# Designing a nanobody against a Pseudomonas acetyltransferase domain

The starting design is a 125-residue nanobody (VHH) modelled against an N-acetyltransferase domain-containing protein from Pseudomonas. Nothing here was measured: both the structures and the outcomes are computed.

Target sequence: MDELVIRKISALAPQIRELEAQSVADGFRFLTRLIAEWESGANRFDQQGECFLGVFRNGRLIAVGGLSSDPFSEPGVGRLRRVYVARASRGRNVGKALVQQLLELASEHFRVVRLSTDTPEGAAFYLRCGFRPIQDEHATHMKSLVEIT

Starting nanobody: QVQLVETGGGLVQTGGSLRLSCKASGRTSNIYAMGWFRQAPGKERDFVAKINELINSITYADSVKGRFTISRDNASNMVYLLMNNLKPEDTAVYYCAAKQMIIIGGIPTIRVAYWGQGTQVTVSS

In silico complex, binder last:
């Protein structure tokens, strides 16, 4: 009945503040950083190979996630950033679907995608998305990609 | 659910130019890539060019780089292929393709490729 739509976000809509508030209540600050960096122009996920996606259910924003170059690595390494799923929408594979779309897009531009997560729940989630843990100063998990044209 | 219709094929002399067009209609939301493939008689379908708006990416096959240009008009749901400096080996049926993420039962689970019916391009010596 209801369809989820995954769309590119090119301008932050007011709905991002609702997700930010939830994430802050969960103890996370990365959506606050997203908004600050977007407003200042420091990072809008708008370089070649980069994107910021939203998942919408009946027009309501229920999840976000970004793909960028990894600033701590050489060219060809991407990074997932700012992945968050609204509390009411968890347990429905929304996060996995979003991450899989980001990884498919990443495979066109990056050979490896890295990320950091500091919670057991995040780590378990990314393992289910096909990432493996690594020992590194700037990342906790990675996934090698197969380039497809 | 998505229909792709190509136009603009025809007969052209070596060194000439053609512009192919492809219109997408139907349920076009969540189309994230569009592109062109071609198939000469008796050959496999070969990649030509692709545009992915989500990541600001345009990709060309090596054999067409510098001669072909892909572009997209989102307002009209059109994708174009401008083919310059055409050679006899460019003779083929050209197919428009699109990729879409489909949600079934409220869960985004399927990525589907759609294909047009093709348009013939013939480059004479």
């Amino acid at each position: 009945m209801d369809e989820l739509v995954i769309r590119k976000i090119s301008a932050l809509a007011p709905q991002i503040r609702e997700l930010e508030a939830q994430s802050v209540a969960d103890g996370f600050r990365f959506l606050t950083r997203l908004i600050a960096e977007w407003e200042s122009g420091a990072n809008r996920f708008d370089q070649q190979g980069e994107c910021f996606l939203g998942v919408f259910r009946n027009g309501r924003l229920i999840a976000v996630g970004g793909l960028s170059s990894d600033p701590f690595s050489e060219p060809g390494v991407g990074r997932l950033r700012r992945v968050y799923v609204a509390r009411a929408s968890r347990g429905r594979n929304v996060g996995k679907a979003l991450v899989q779309q980001l990884l498919e897009l990443a495979s066109e531009h990056f050979r490896v995608v890295r990320l950091s997560t500091d919670t057991p729940e995040g780590a378990a989630f990314y393992l289910r998305c096909g990432f493996r843990p690594i020992q590194d100063e700037h990342a906790t998990h990675m996934k090698s990609l197969v380039e497809i044209t | 659910q998505v229909q792709l219709v190509e136009t603009g094929g025809g007969l052209v002399q070596t060194g000439g130019s053609l512009r192919l067009s492809c219109k997408a209609s139907g349920r076009t939301s969540n189309i994230y890539a569009m592109g062109w493939f071609r198939q000469a008689p008796g050959k496999e379908r070969d990649f030509v060019a692709k545009i992915n708006e989500l990541i600001n990416s345009i990709t060309y096959a090596d054999s067409v780089k510098g001669r072909f240009t892909i572009s997209r008009d989102n307002a009209s749901n059109m994708v174009y292929l401008l083919m310059n400096n055409l050679k006899p080996e460019d003779t083929a049926v050209y197919y428009c393709a699109a990729k879409q993420m489909i949600i079934i039962g409220g869960i985004p689970t399927i990525r589907v490729a759609y294909w047009g019916q093709g348009t013939q391009v013939t480059v004479s010596s």

Numbering runs sequentially along each chain, without an antibody scheme. Target residues are always labelled as such, and all others belong to the nanobody.

The nanobody sits across the target's N-terminal strand and the helix carrying target A97 to E108. In CDR1, Y32 hydrogen-bonds to target E104. In CDR2, K50 and N52 engage target E108, while L54 and I55 lie against target L105. CDR3 reaches both the strand, through M101 and I103, and the helix, through P108 and R111.

## Mutant 1: Y32→H/L54→Q

Y32 hydrogen-bonds to target E104, and L54 packs against target K8 and L105. By the model's reckoning, this mutant is a weaker binder than the starting design, which stays in place.

The model cannot place it with confidence, so there are no new contacts to interpret. A polar glutamine may suit target L105 poorly, but the histidine could also be responsible.

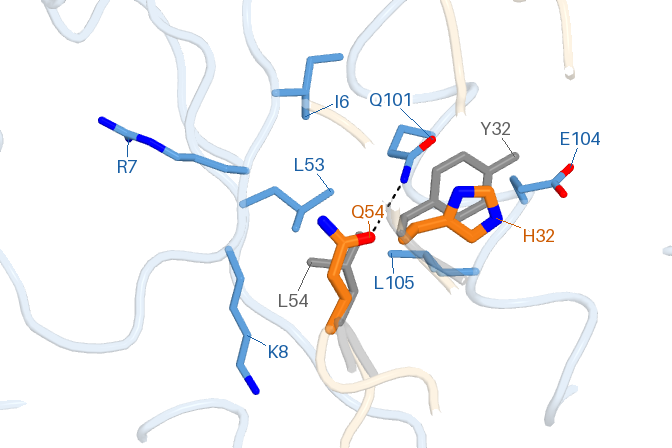
Y32→H/L54→Q near target K8, E104 and L105, with old side chains gray, new ones orange and target residues blue. In every panel, a dashed line is a polar contact in that particular model; a bond that most other predictions lack is treated as absent in the text.

## Mutant 2: M101→V

M101, in CDR3, rests against target I6 and Q101. The predicted verdict on valine is a large benefit, and this becomes the best design so far.

V101 itself only grazes target E3 and Q101. Elsewhere, N30 gains a hydrogen bond to the target L4 backbone, L54 reaches target R7, and S57 bonds to target E108. I55 loses a backbone bond to target G49, and R111 its salt bridge to target E104. The smaller hydrophobic side chain probably lets the surrounding loops settle more favorably.

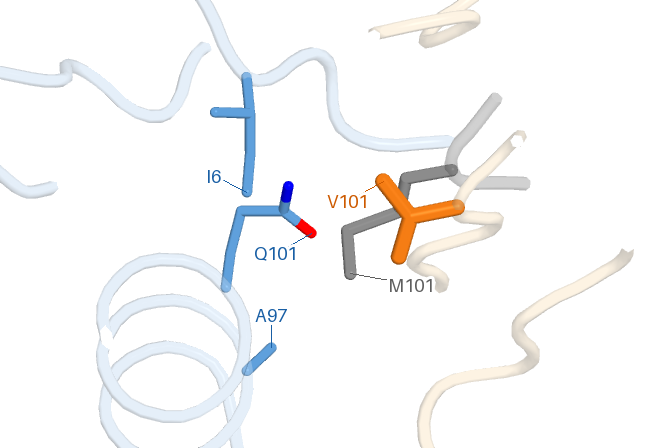
M101→V beside target I6, A97 and Q101.

## Mutant 3: T109→F/R111→K

In CDR3, T109 brushes target A97 and Q100. R111 hydrogen-bonds to target Q101 and the Q100 backbone, and lies against target E104. This mutant seems, in the prediction, to bind far less strongly than the best design so far, and it is dropped.

F109 packs against target A97 and Q100. K111 makes a salt bridge to target E104 but loses arginine's hydrogen bonds. Lysine keeps the charge without the branched array of donors, which may matter, although the bulky phenylalanine is also a suspect.

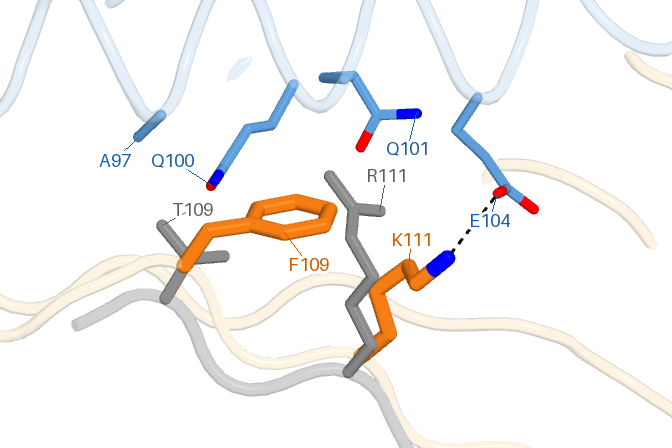
T109→F/R111→K beside target A97, Q100, Q101 and E104.

## Mutant 4: I55→L/T109→L

I55 sits among target G49, C51, L105 and E108, while T109 has only a light hold on the helix. Predicted affinity after these replacements turns out higher, and both are carried forward.

L55 keeps the same neighbors, and L109 now packs against target A97. N56 trades its hydrogen bond to target K8 for packing, and S57 loses its bond to target E108. Better hydrophobic fit is plausible at either site, but the credit cannot be divided.

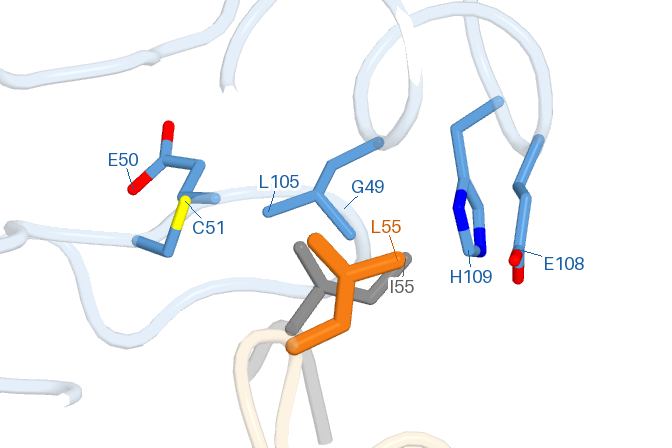
I55→L among target G49, C51, L105 and E108.

## Mutant 5: N56→M/S57→N

In CDR2, N56 leans on target K8, and S57 just reaches target E108. Here's what the pair does in the model: it leaves affinity about unchanged, so the best design so far stays.

M56 still packs against target K8, and N57 remains marginal, while N30 loses contact with target V5. These two positions appear to have some latitude.

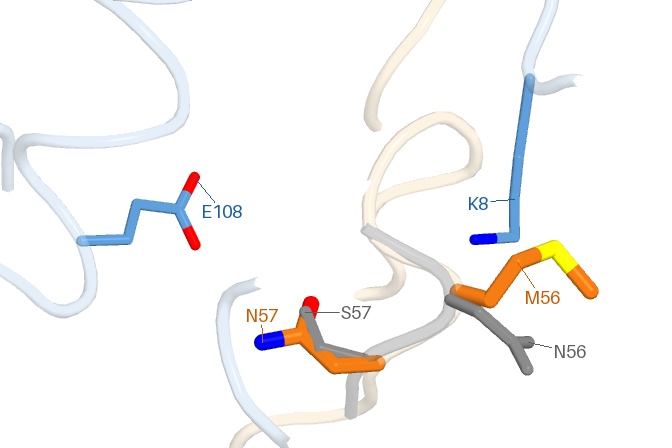
N56→M/S57→N beside target K8 and E108.

## Mutant 6: L54→R/I104→L

L54 now nestles among target R7, K8, L53, Q101 and L105. I104, in CDR3, covers target M1 and E3. The model reckons this a much weaker binder than the best design so far, and it is set aside.

No reliable binding position emerges. Arginine would bring positive charge into a partly hydrophobic site next to target R7 and K8. That seems the likelier problem, though I104→L is never tested alone.

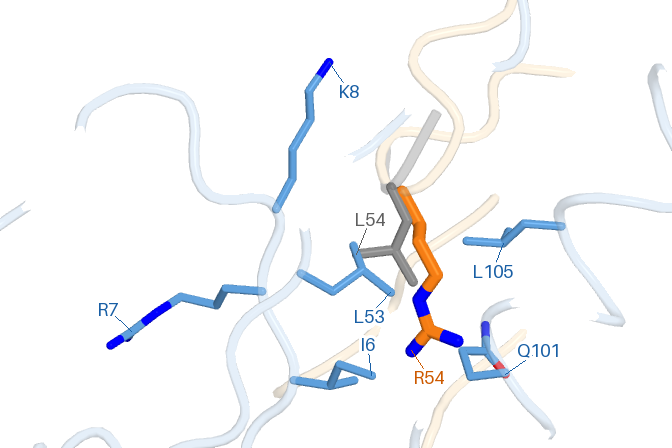
L54→R, laid onto the earlier design's pose, near target R7, K8, L53 and L105.

## Mutant 7: Y32→L/L55→Y

Y32 bonds to target E104 and touches target L105, while L55 lies between target G49, C51, L105 and E108. The computed verdict is strongly detrimental, so neither replacement is kept.

L32 has no hydroxyl to offer target E104 and packs against target I6 instead. Y55 adds hydrogen bonds to the backbone of target G49 and L105, and reaches target H109. However, N52 loses its bond to target E108, and R111 its bond to the target Q100 backbone. The new contacts may come at the cost of displacing established ones.

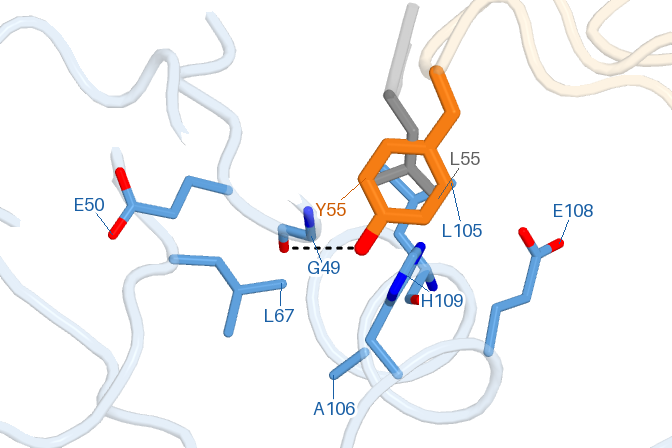
L55→Y among target G49, L105, E108 and H109.

## Mutant 8: N30→E/I103→V

N30, in CDR1, hydrogen-bonds to the backbone of target L4 and I6. I103 pairs its backbone with target L4 and packs against target L4 and I6. It seems from the model that this mutant binds far less strongly than the best design so far, and it is discarded.

V103 preserves those contacts and adds target A97. E30 only skims target V5 and R7, and Y32 loses its bond to target E104. Asparagine's amide can both donate and accept hydrogen bonds, whereas glutamate only accepts, so losing the grip on the strand is the likelier cause.

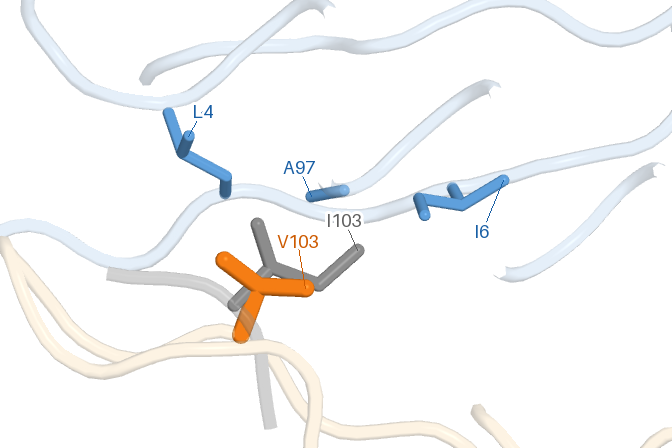
I103→V beside target L4, I6 and A97.

## Mutant 9: Y32→F/N56→T

Y32 contacts target E104 and L105, and N56 rests on target K8. Modelled affinity following these replacements comes out lower, and the best design so far is retained.

F32 still packs against target L105 but cannot hydrogen-bond to target E104. T56 keeps its packing and gains a bond to target K8. This points toward the tyrosine hydroxyl being useful, without isolating it.

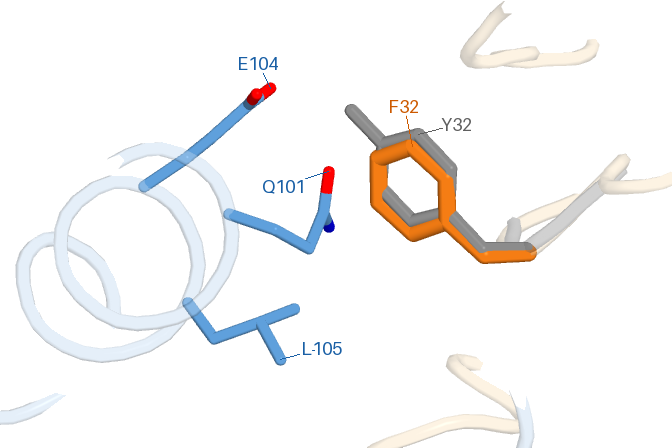
Y32→F beside target Q101, E104 and L105.

## Mutant 10: E53→H/V101→N

E53, in CDR2, makes glancing contact with target K8, as V101 does with target E3, I6 and Q101. Here's the predicted effect: affinity drops sharply, and the pair is not kept.

H53 has no stable partner. N101 hydrogen-bonds to target Q101, but I103 loses target I6, I104 loses target M1, and N56 loses target K8. A polar amide may disturb the packing that valine allows. Removing the negative charge near target K8 could also contribute.

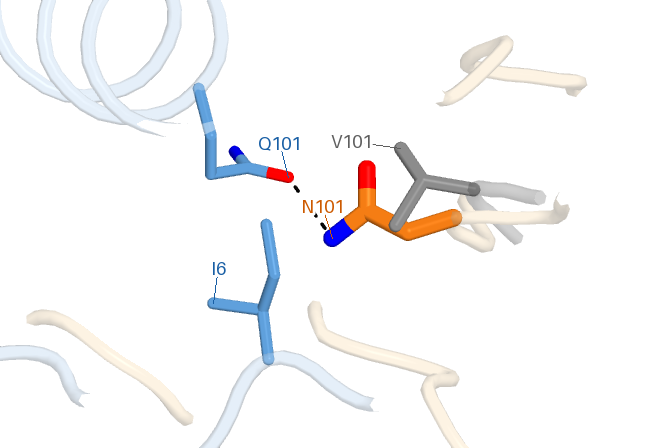
V101→N beside target I6 and Q101.

## Mutant 11: E53→W/R111→N

E53 sits at the fringe of target K8, while R111 spans target Q100, Q101 and E104. By the model's estimate, this is a weaker binder than the best design so far, so it goes no further.

W53 makes little contact despite its size. N111 hardly reaches target Q101 and E104, and Y32 loses its bond to target E104. As with lysine, arginine's hydrogen bonds disappear, suggesting that both its length and its guanidinium group matter.

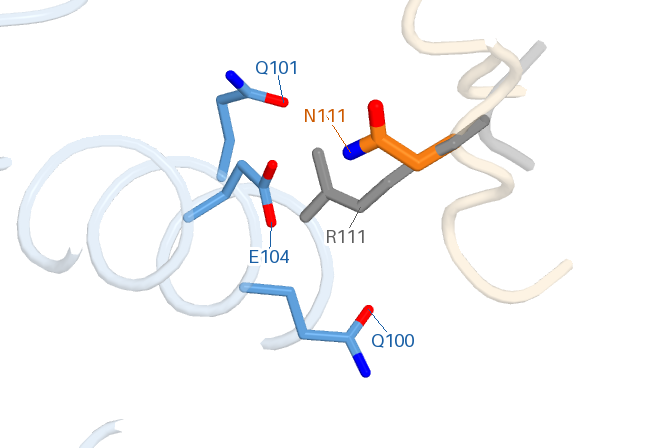
R111→N beside target Q100, Q101 and E104.

## Mutant 12: I58→T/G106→L

I58, in CDR2, has no lasting contact with the target. G106, in CDR3, makes a backbone-to-backbone hydrogen bond with target R92. The model's verdict is a large loss of affinity, and both replacements are dropped.

T58 stays clear of the target. L106 packs against target R92 and bonds through the backbone to target N93, but the original pairing is gone. L55 also loses target G49, and R111 its bond to the target Q100 backbone. Glycine may permit a loop shape that leucine resists, though an indirect effect of T58 remains possible.

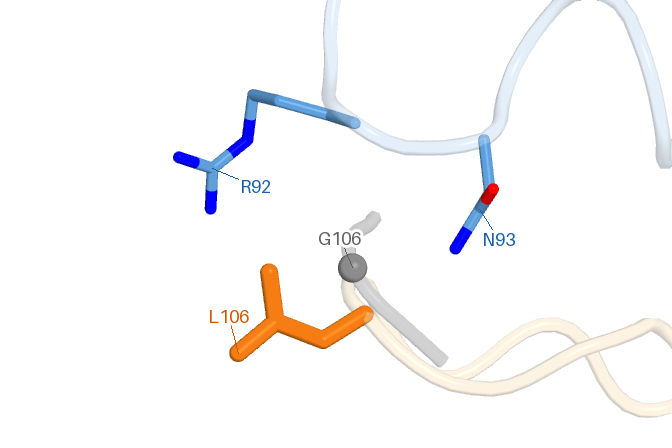
G106→L beside target R92 and N93.

## Mutant 13: L55→V/L109→T

L55 occupies the patch around target C51 and L105, and L109 covers target A97. This mutant appears, computationally, to bind much less strongly than the best design so far, which remains in place.

Its placement on the target is uncertain. Earlier designs dock with threonine at 109, so suspicion falls more on valine, which may be too short for its patch.

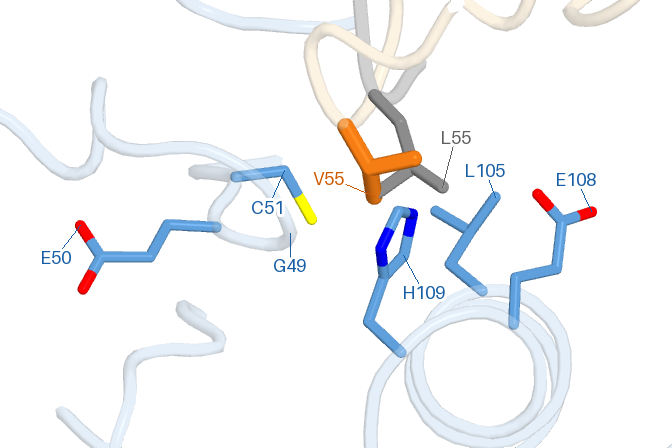
L55→V among target G49, C51, L105 and E108.

## Mutant 14: Y32→H/K99→H

Y32 bonds to target E104, which K99 in CDR3 touches only lightly. Predicted affinity turns out far lower, and neither histidine is kept.

H32 contacts target I6 instead, packing against it and bonding to its backbone, while H99 has no steady contact. R111 also loses its bond to the target Q100 backbone. Histidine is shorter than either original residue and mostly neutral, so it probably serves the acidic target E104 less well.

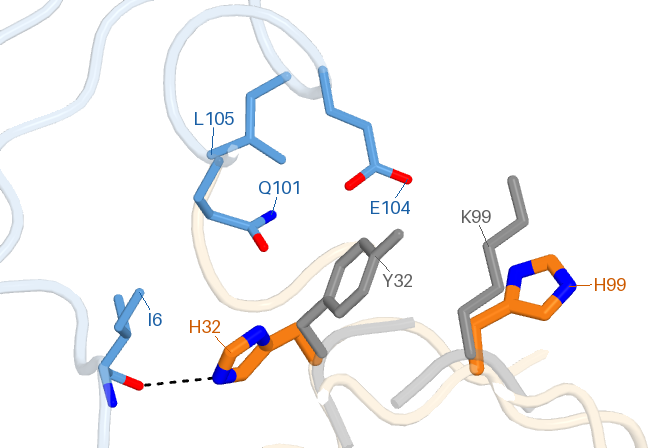
Y32→H/K99→H near target I6, Q101, E104 and L105.

## Mutant 15: I103→L/G105→E

I103 pairs with the target L4 backbone and packs against target L4 and I6. Further along CDR3, G105 lies loosely against target M1, L4 and R92. Here's what the model makes of the pair: affinity rises, giving a new best design so far.

L103 keeps its hold on target L4 but no longer packs against target I6. E105 forms salt bridges with target R57 and R92 and packs against target L4 and R92. I107 also gains a backbone hydrogen bond to target N93. Matching the arginines with a negative charge is the likeliest explanation, although leucine may contribute.

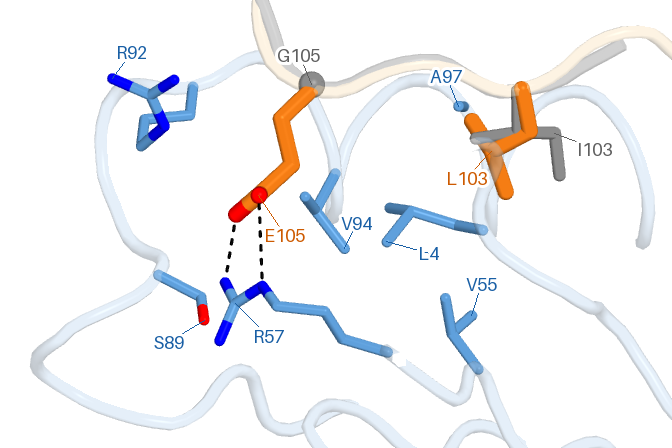
I103→L/G105→E near target L4, R57, R92 and A97.

## Mutant 16: L54→F

L54 packs against target R7, K8, L53, Q101 and L105. The model reckons the phenylalanine mutant a weaker binder than the best design so far, so leucine stays.

F54 keeps most of those neighbors, exchanging target K8 for target I6, and L103 gains contact with target A97. The contacts do not clearly explain the decline, though the rigid ring may fit less well.

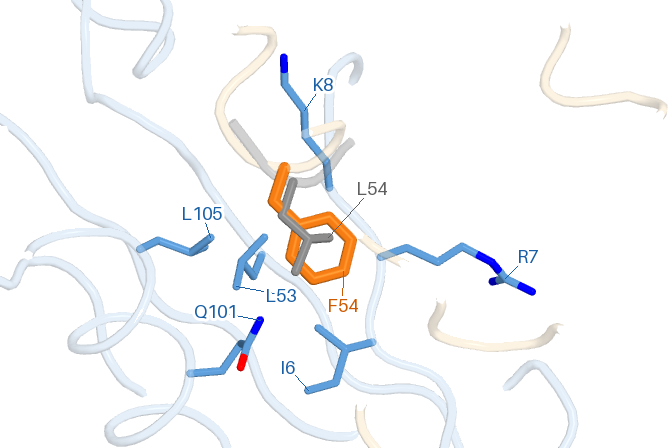
L54→F among target I6, R7, K8, L53, Q101 and L105.

## What the predictions favor

The best design overall is mutant 15, carrying I55→L/M101→V/I103→L/G105→E/T109→L. It is predicted to bind far better than the starting design, with a confidently modelled interface.

Final sequence: QVQLVETGGGLVQTGGSLRLSCKASGRTSNIYAMGWFRQAPGKERDFVAKINELLNSITYADSVKGRFTISRDNASNMVYLLMNNLKPEDTAVYYCAAKQVILIEGIPLIRVAYWGQGTQVTVSS

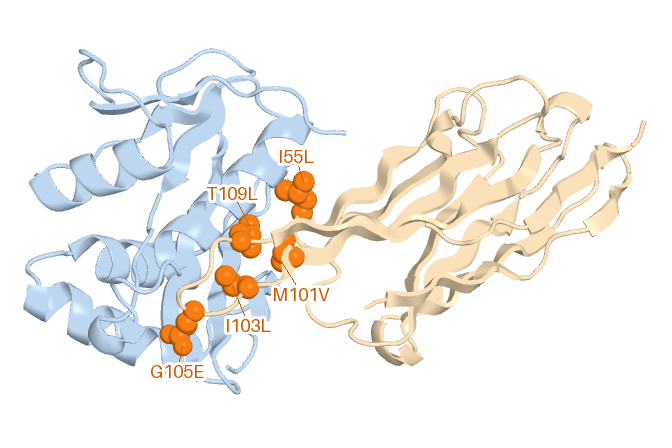
The final complex, with the target pale blue, the nanobody pale orange and side chains that differ from the start as orange spheres.

The predictions favor medium-sized aliphatic side chains on the hydrophobic patches: leucines at 54 and 55 around target L105, and leucine at 109 over target A97. Valine at 101 is the only gain traced to a single replacement, so most other preferences are inferred from pairs.

The acidic helix face favors hydrogen-bond donors and positive charge. Y32, K99 and R111 gather at target E104, with R111 also bonding to target Q100 and Q101, while K50 and N52 hold target E108. The basic patch at target R57 and R92 appears to favor glutamate at 105. Bonds to the target backbone complete the interface, through N30 and L103 at the N-terminal strand and G106 at target R92.

Positions 56 and 57 look more forgiving. The predictions argue against polar or aromatic residues at 54, valine or tyrosine at 55, methionine or asparagine at 101, and giving up N30, Y32, G106 or R111, even when the replacement makes new contacts of its own.